Scientist: The target is proteasome assembly chaperone 3 from Gastropoda.

Target sequence: MAASVDDTRSKFPVSTNQVAYEVNGIPSEIVVSQFTDKLFIVVTQYKKIGTVLQINKEVILDEMQQASTVYNIKVLLGKDEPLTHVIAKNLTSEINTNKQIILTVALKDSSPQTVKILKSLIKDCVC

Starting minibinder: GKKSFIDLFSILWKLLGSSASLAEFAQVLYLFLKYFFSDDEERFATILKIFNETVEKYEKSGDLEAFAEDFFSKIRKYLRKQ

This is the structural model for those sequences.
């Protein structure tokens, strides 16, 4: 078997990294699956999918040609509340990718401390 | 909105249907079936049987659209009976 292109016609499954870790006493799982054009991230403390979000990071240049990153976050399934967007942005803030991110979030504990730990774990899984 | 597996499946299809192979779509679908249904062992076993049979039916052809339509139809019927 030879992988001569980067398309989805390969026989091999999508590249998937998974970690299970206890965060502040709560069993937590992170699964990252990498497609050619998308990055799927599951973060769960319930063994459930939870809220599904579409996240696009776009680079914008100001008049001095300085780059900044803007997050376009859309809730595809679940409650669309301001906290939902804050958590999604924080969880994915350290991921360096030009792919669209599909994030599913099911947290028992959405405290800043837990989100900070999960953010680091997600970054490590995306590697 | 009310969360349901049918809504989730429709979203997965919209996101992956034009770009994923059958194997790739099935891998992500399995992940979501596990997280959506694994707390009901009997229901999950039935859903996994449907999933595995449908994957086997289409794996040689690689026809993702036919797989998705067949699987969606079977799952919708099963869940409606519940």
């Amino acid at each position: 078997m030879a992988a001569s292109v980067d398309d989805t016609r390969s026989k091999f499954p999508v590249s998937t990294n998974q970690v299970a870790y206890e965060v502040n006493g709560i069993p937590s799982e992170i699964v990252v699956s990498q497609f050619t054009d998308k990055l799927f991230i599951v973060v769960t403390q319930y063994k459930k999918i939870g809220t599904v979000l579409q996240i696009n990071k776009e680079v914008i240049l100001d008049e001095m040609q300085q780059a900044s990153t803007v997050y376009n976050i859309k809730v595809l399934l679940g409650k669309d509340e301001p906290l939902t967007h804050v958590i999604a942005k924080n969880l994915t803030s350290e991921i360096n990718t030009n792919k669209q991110i599909i994030l599913t979030v099911a947290l028992k504990d959405s405290s800043p401390q837990t989100v900070k730990i999960l953010k680091s774990l997600i970054k490590d899984c995306v590697c | 909105g009310k969360k349901s597996f049918i809504d989730l499946f429709s979203i997965l299809w919209k996101l992956l249907g034009s770009s994923a192979s059958l194997a790739e779509f099935a891998q992500v679908l399995y992940l979501f079936l596990k997280y959506f249904f694994s707390d009901d062992e009997e229901r999950f076993a039935t859903i996994l049987k449907i999933f595995n049979e449908t994957v086997e039916k289409y794996e040689k052809s690689g026809d993702l659209e036919a797989f998705a339509e067949d699987f969606f139809s079977k799952i919708r019927k099963y869940l409606r009976k519940q």

Colleague: All structures and changes in binding here are computed predictions, not laboratory measurements.

Scientist: What does Ser21→Asn + Gln27→Asp do to the binder?

Colleague: Predicted binding is weaker, and the variant has no reliable placement. Binder Gln27, in helix 2, originally rests against target Val14 and hydrogen-bonds to its backbone and to target Thr16. Aspartate may be too short for that, though the substitution at position 21, a loop site with no steady target contact, could contribute.

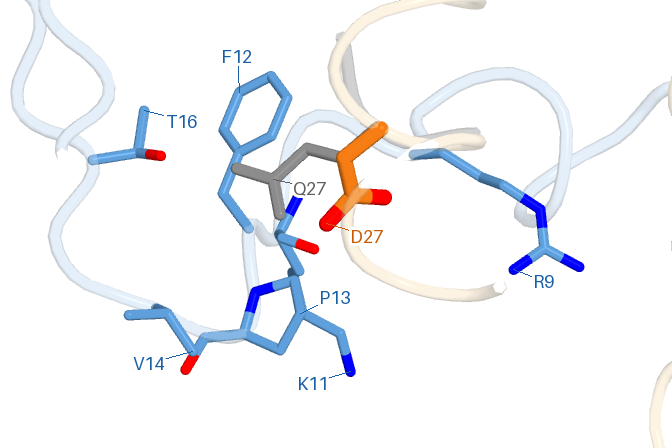
Gln27→Asp near target Val14 and Thr16, with the old side chain gray, the new one orange and target residues blue. Throughout, dashed lines are the polar contacts of just the one model drawn; only those that persist from model to model count as bonds in the text.

Scientist: And Tyr35→Arg + Glu41→Pro?

Colleague: Predicted affinity decreases, and the new contacts are uncertain. Binder Tyr35 hydrogen-bonds to target Glu29 and covers a patch including Val31, Val42 and Ile49, which probably suits a ring better than a charge. Binder Glu41 has no lasting contact, but proline could disturb helix 3.

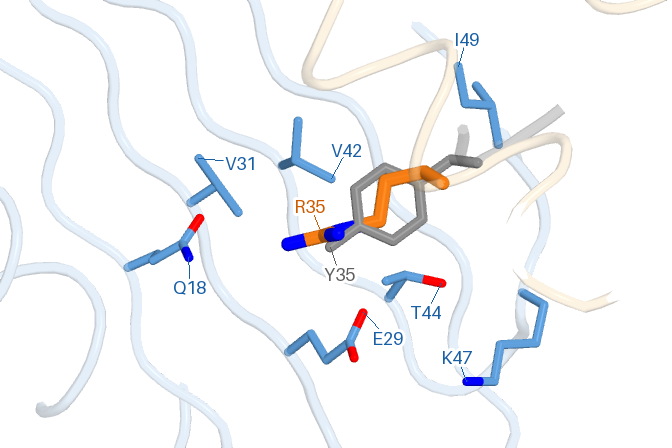
Tyr35→Arg among target Glu29, Val31, Val42 and Ile49.

Scientist: How about Gln27→Phe + Phe32→Leu?

Colleague: It underperforms in silico, without a trustworthy bound structure. Phenylalanine cannot make the side-chain hydrogen bonds of binder Gln27, and leucine removes a ring lying against target Phe40, Ile49 and Thr104. Either could matter.

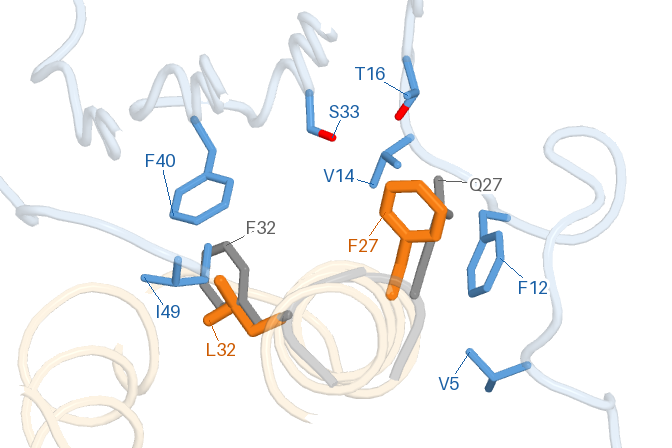
Gln27→Phe + Phe32→Leu with target Val14, Thr16, Phe40 and Ile49.

Scientist: What happens with Ala20→Asp?

Colleague: It is predicted to diminish binding. This binder loop alanine only grazes target Phe35. A charge beside that ring may be unwelcome, but the variant's position is too uncertain to tell.

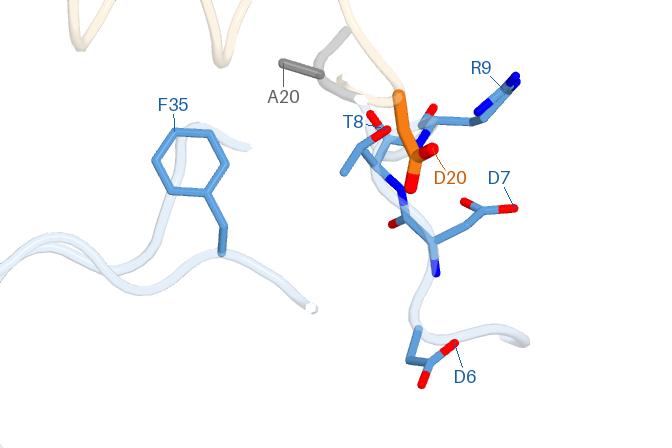
Ala20→Asp, overlaid on the earlier design's pose, with target Asp6, Asp7, Arg9 and Phe35.

Scientist: And Glu24→Val?

Colleague: Predicted binding is weaker, so the starting design remains the running best. Binder Glu24, in helix 2, lies against target Val14. Valine might seem a natural partner there, but the variant docks unconvincingly, leaving no contacts to explain the result.

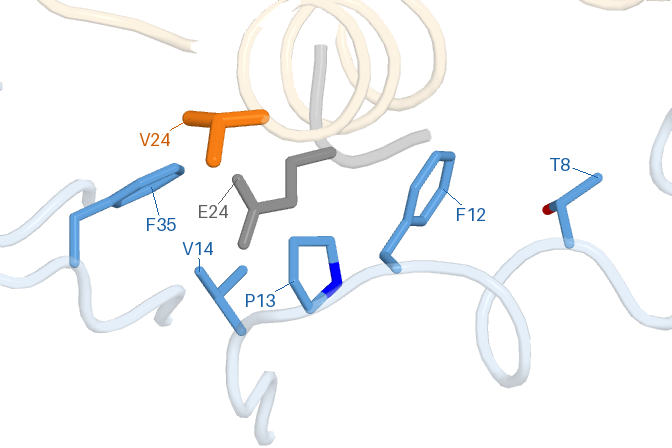
Glu24→Val beside target Pro13, Val14 and Phe35.

Scientist: What about Val28→Ile + Phe36→His?

Colleague: Predicted affinity increases greatly, and this becomes the running best. Like valine, binder Ile28 sits against target Phe35 and Phe40, and its extra carbon may fill that aromatic patch more snugly. Binder position 36 only brushes target Lys48 before and after, while binder Lys3 gains contact with target Gly50. Neither substitution appears alone, so the credit cannot be divided.

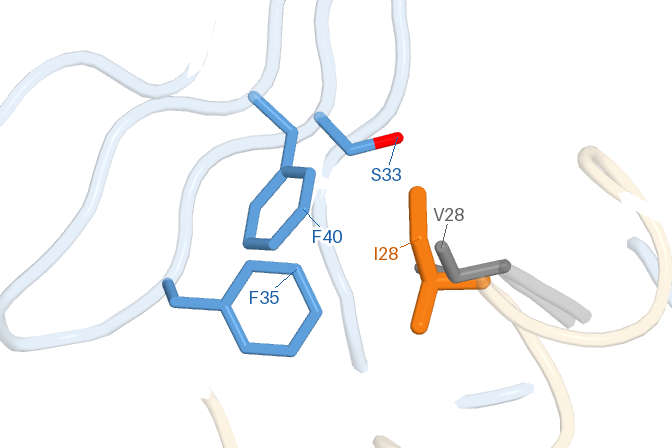
Val28→Ile with target Ser33, Phe35 and Phe40.

Scientist: On that background, what does Phe32→Pro do?

Colleague: Predicted binding is much weaker. Binder position 32 keeps target Ile49 but loses Phe40, and proline probably distorts helix 2, since it lacks a backbone amide hydrogen. Contacts shift elsewhere too: binder Asp7 and Leu8 leave target Leu77, while binder Ser19 gains a hydrogen bond to target Asp37.

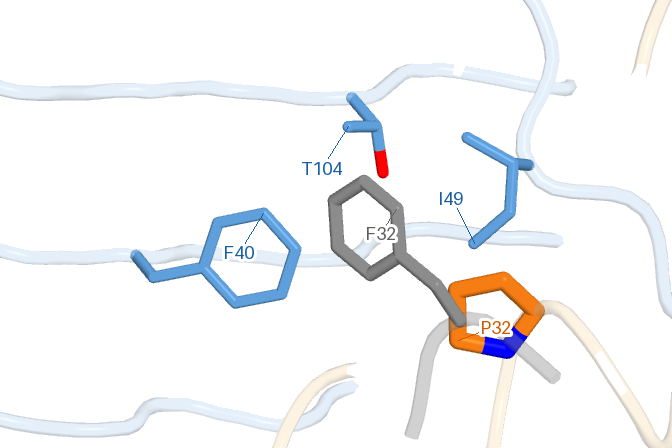
Phe32→Pro near target Phe40, Ile49 and Thr104.

Scientist: And Lys3→Ile?

Colleague: It is predicted to boost binding and joins the running best. This binder loop position touches target Gly50 and Leu77 with either side chain. As the partners are unchanged, my inference is that a branched, uncharged residue better suits this nonpolar spot.

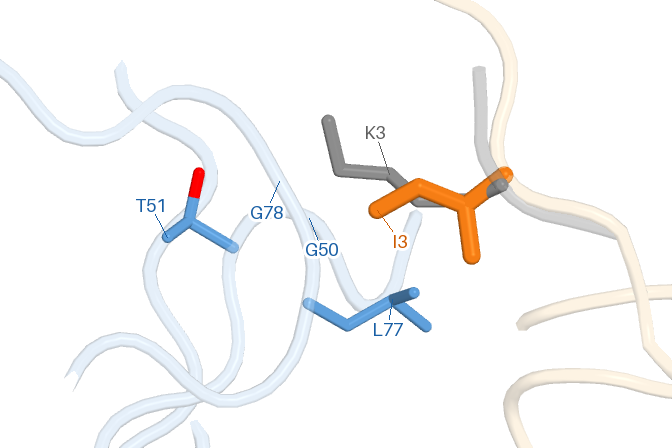
Lys3→Ile beside target Gly50, Leu77 and Gly78.

Scientist: How does Leu31→Phe + Phe32→Leu fare?

Colleague: It underperforms badly in silico. Binder Phe31 reaches beyond target Val31 to Phe12, Thr16, Gln18 and Phe40, and binder Leu32 touches target Phe40 as well as Ile49. In helix 1, however, binder Leu12 loses target Phe40, and binder Leu15 loses its packing and backbone hydrogen bond with target Lys38. The new helix 2 contacts may come at helix 1's expense.

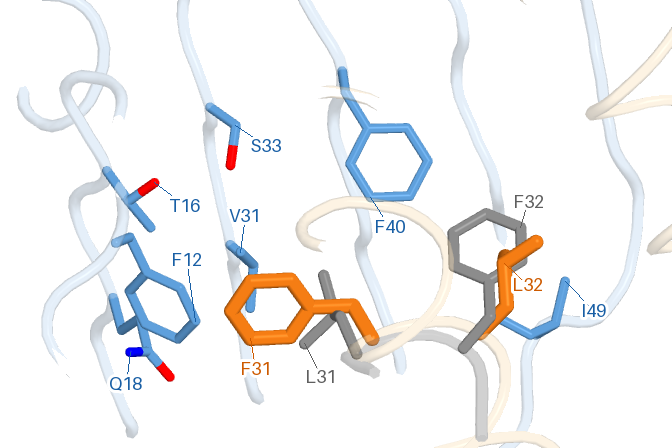
Leu31→Phe + Phe32→Leu among target Phe12, Val31, Phe40 and Ile49.

Scientist: What about Leu15→Met + Asp39→Tyr?

Colleague: Predicted affinity decreases sharply. Binder Met15 keeps target Phe40, Leu76 and Ile102 but lets go of Lys38. Tyrosine removes the salt bridge from the binder's loop residue Asp39 to target Lys48 and finds no steady partner. The backbone hydrogen bond from binder His36 to that lysine, present in the running best, also disappears. Either substitution could be responsible.

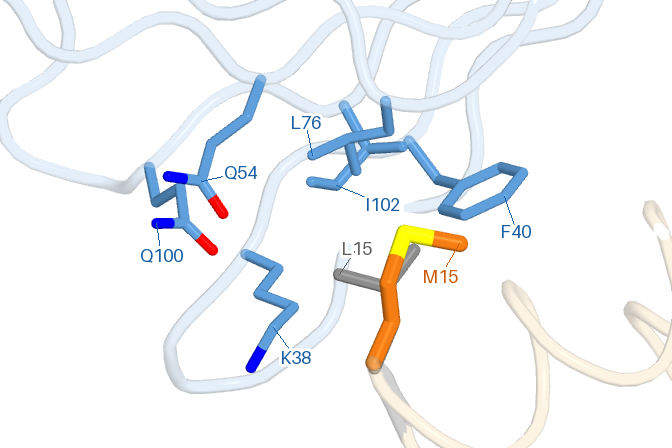
Leu15→Met with target Lys38, Phe40, Leu76 and Ile102.

Scientist: And Glu24→Gln?

Colleague: Predicted binding is far weaker. Binder position 24 retains target Val14 and Phe35 but loses Pro13, and binder Gln27 loses its packing and hydrogen bond with target Val14. Valine and glutamine both remove a negative charge, so that charge may matter, although no salt bridge is modelled here.

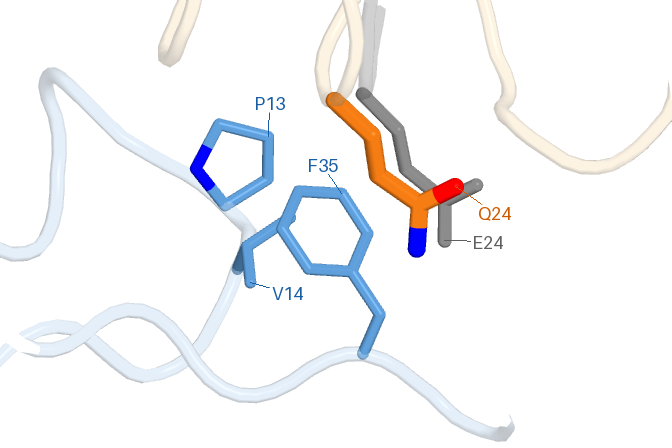
Glu24→Gln beside target Pro13, Val14 and Phe35.

Scientist: What comes of Ile3→Leu + Asp39→Met?

Colleague: The pair is predicted to diminish binding greatly. Binder Leu3 still touches target Gly50 and Leu77, whereas binder Met39 merely skims target Lys47. Target Lys48 loses both the salt bridge and the hydrogen bond from binder His36, which points toward position 39 without clearing position 3.

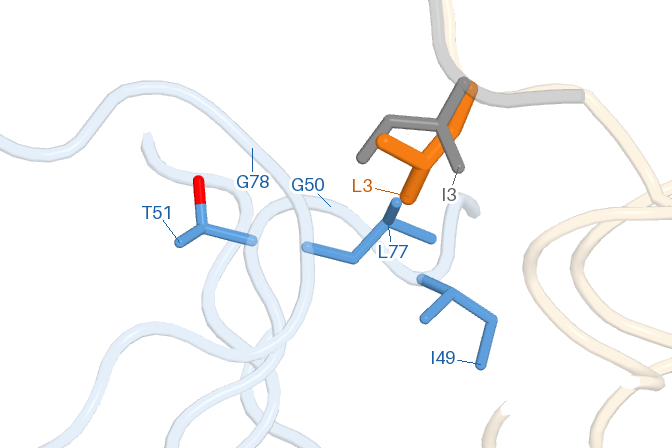
Ile3→Leu near target Gly50, Leu77 and Gly78.

Scientist: And Asp7→Leu + Asp39→Asn?

Colleague: There is a large decrease in predicted affinity. Binder position 7, in helix 1, stays on target Leu77. Asparagine resembles aspartate in shape but is neutral, and hardly reaches target Tyr46 and Lys48, suggesting that the charge counts. Binder His36 again loses its hydrogen bond, and binder Ile3 slips off target Gly50.

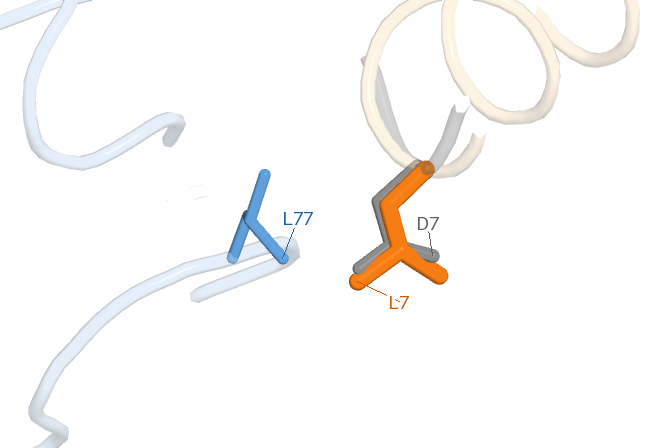
Asp7→Leu beside target Leu77.

Scientist: How about Leu8→Ile + Asp39→Trp?

Colleague: This variant underperforms by a wide margin in silico. Binder Leu8 nestles against target Ile49 and Leu77, while isoleucine, branching closer to the backbone, only grazes the latter. Binder Trp39 makes no lasting contact, and both polar links to target Lys48 vanish. Every Asp39 replacement shares that loss, though each comes with a second substitution.

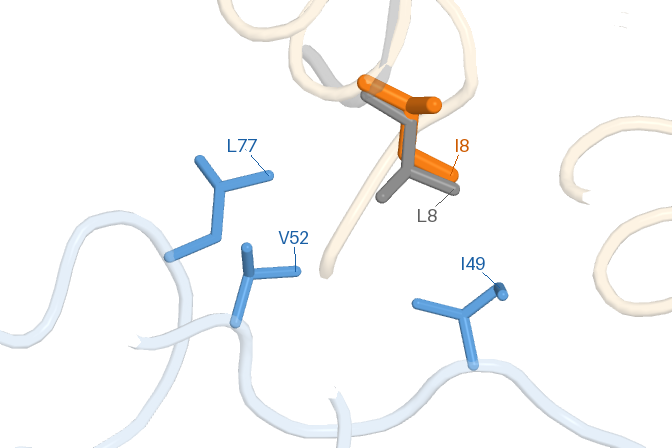
Leu8→Ile with target Ile49, Val52 and Leu77.

Scientist: What does Phe32→Leu do alone?

Colleague: Predicted binding is much weaker. Leucine keeps target Ile49 and adds Phe40, but binder Leu16 loses target Phe40, and binder Tyr35 no longer packs against target Glu29. With proline also disfavored, the ring may help seat the surrounding side chains. This substitution could account for the earlier losses in pairs containing it, so the effects of binder Phe27 and Phe31 remain unresolved.

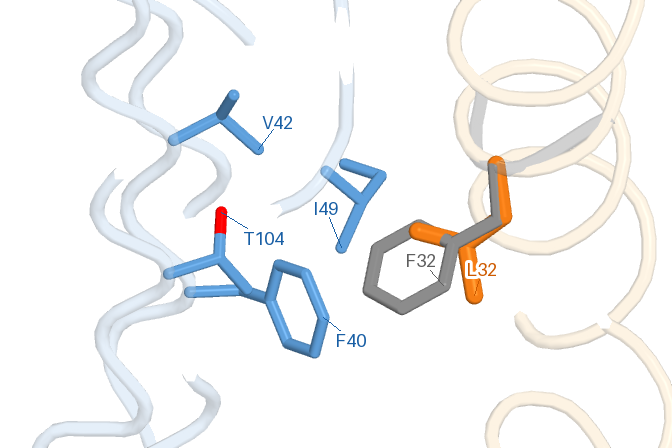
Phe32→Leu among target Phe40, Val42, Ile49 and Thr104.

Scientist: And Leu31→Tyr + Tyr35→Phe?

Colleague: Predicted affinity decreases steeply. Binder Phe35 covers much the same patch and gains a backbone-to-backbone hydrogen bond with target Lys48, but without the hydroxyl it loses the bond to target Glu29. Binder Tyr31 adds target Phe12 and Thr16, while binder Leu15 loses target Lys38. The missing hydroxyl, the added bulk or both may be to blame.

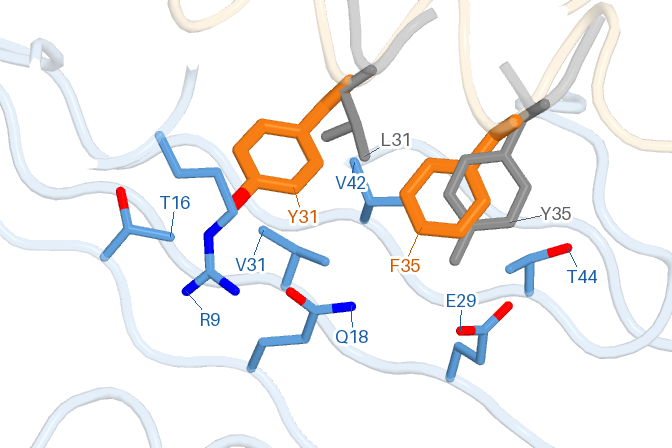
Leu31→Tyr + Tyr35→Phe with target Thr16, Glu29, Val31 and Val42.

Scientist: What about Ala23→Leu + Leu31→Ile?

Colleague: It outperforms the running best in silico and takes its place. Both helix 2 positions keep their partners, target Pro13 for binder Leu23 and target Val31 for binder Ile31. What is new is that binder Tyr30 lies against target Arg9 and Phe12 and hydrogen-bonds to the arginine. The helix may settle differently, through either substitution or both.

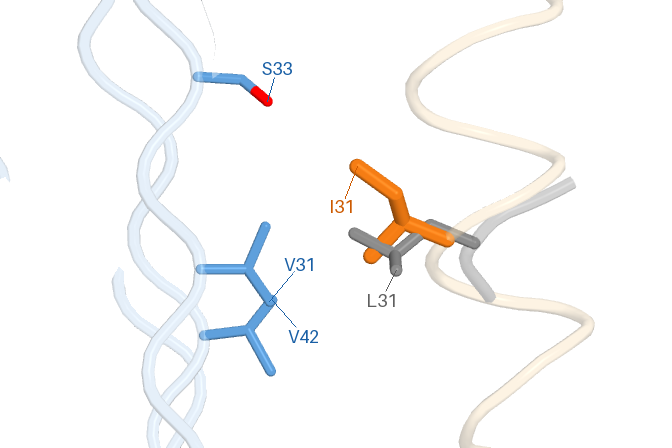
Leu31→Ile near target Val31, Ser33 and Val42.

Scientist: And Leu23→Pro + Ile28→Leu?

Colleague: Predicted binding is weaker, so neither is kept. Binder Pro23 loses target Pro13, and binder Tyr30 parts from target Arg9. Binder Leu28 still meets target Phe35 and Phe40, but binder Leu12 loses the latter. Proline may alter the start of helix 2, or leucine may fit the aromatic patch less well.

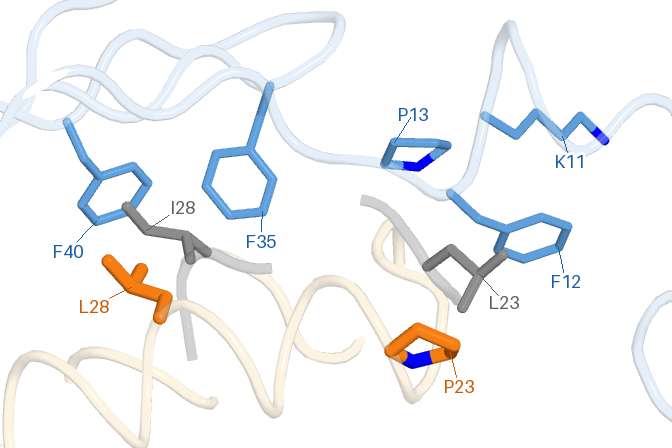
Leu23→Pro + Ile28→Leu with target Pro13, Phe35 and Phe40.

Scientist: Which design is best overall?

Colleague: The one carrying Lys3→Ile + Ala23→Leu + Val28→Ile + Leu31→Ile + Phe36→His. Its predicted binding is far stronger than the starting design's, and its interface is modelled with confidence.

Final sequence: GKISFIDLFSILWKLLGSSASLLEFAQILYIFLKYHFSDDEERFATILKIFNETVEKYEKSGDLEAFAEDFFSKIRKYLRKQ

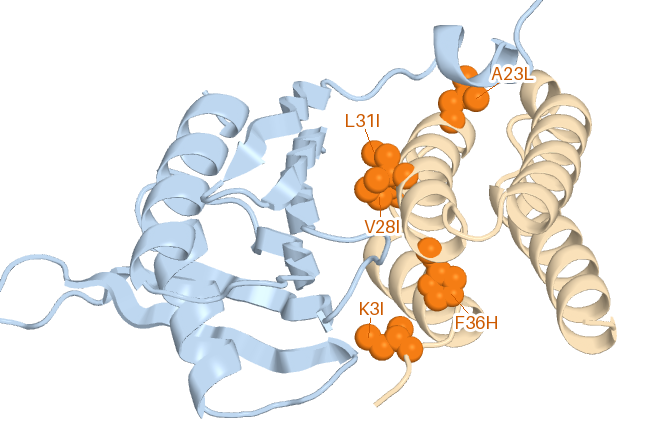
The whole final complex, with the target pale blue, the binder pale orange and side chains that differ from the start as orange spheres.

Scientist: So what does this target want from a binder?

Colleague: The predictions favor a closely fitted nonpolar face. Binder Ile3, Leu8 and Ile11 gather around target Leu77, while binder Leu12, Leu15, Leu16 and Ile28 surround target Phe40. Binder Leu23, Ile31 and Phe32 meet target Pro13, Val31 and Ile49, respectively. Single substitutions support isoleucine at binder position 3 and phenylalanine at 32; the choices at 23, 28, 31 and 36 are supported only in pairs.

Around that face, they favor specific polar partners: binder Gln27 for the target's Val14 backbone and Thr16, binder Tyr30 for target Arg9, binder Tyr35 for target Glu29, and binder Asp39 for target Lys48. Glutamate is preferred at binder position 24. Helix 3 also meets the target's N-terminal stretch, with binder Phe51 on target Phe12 and a salt bridge from binder Glu59 to target Lys11, though no variant probes these.

The predictions argue against proline in the binder's helices, aspartate at 20, and giving up Glu24 or the Phe32 ring. More tentatively, they disfavor aromatic bulk at binder position 31 and loss of the Tyr35 hydroxyl or the Asp39 charge. Overall, they favor modest changes in nonpolar shape that leave the existing polar links intact.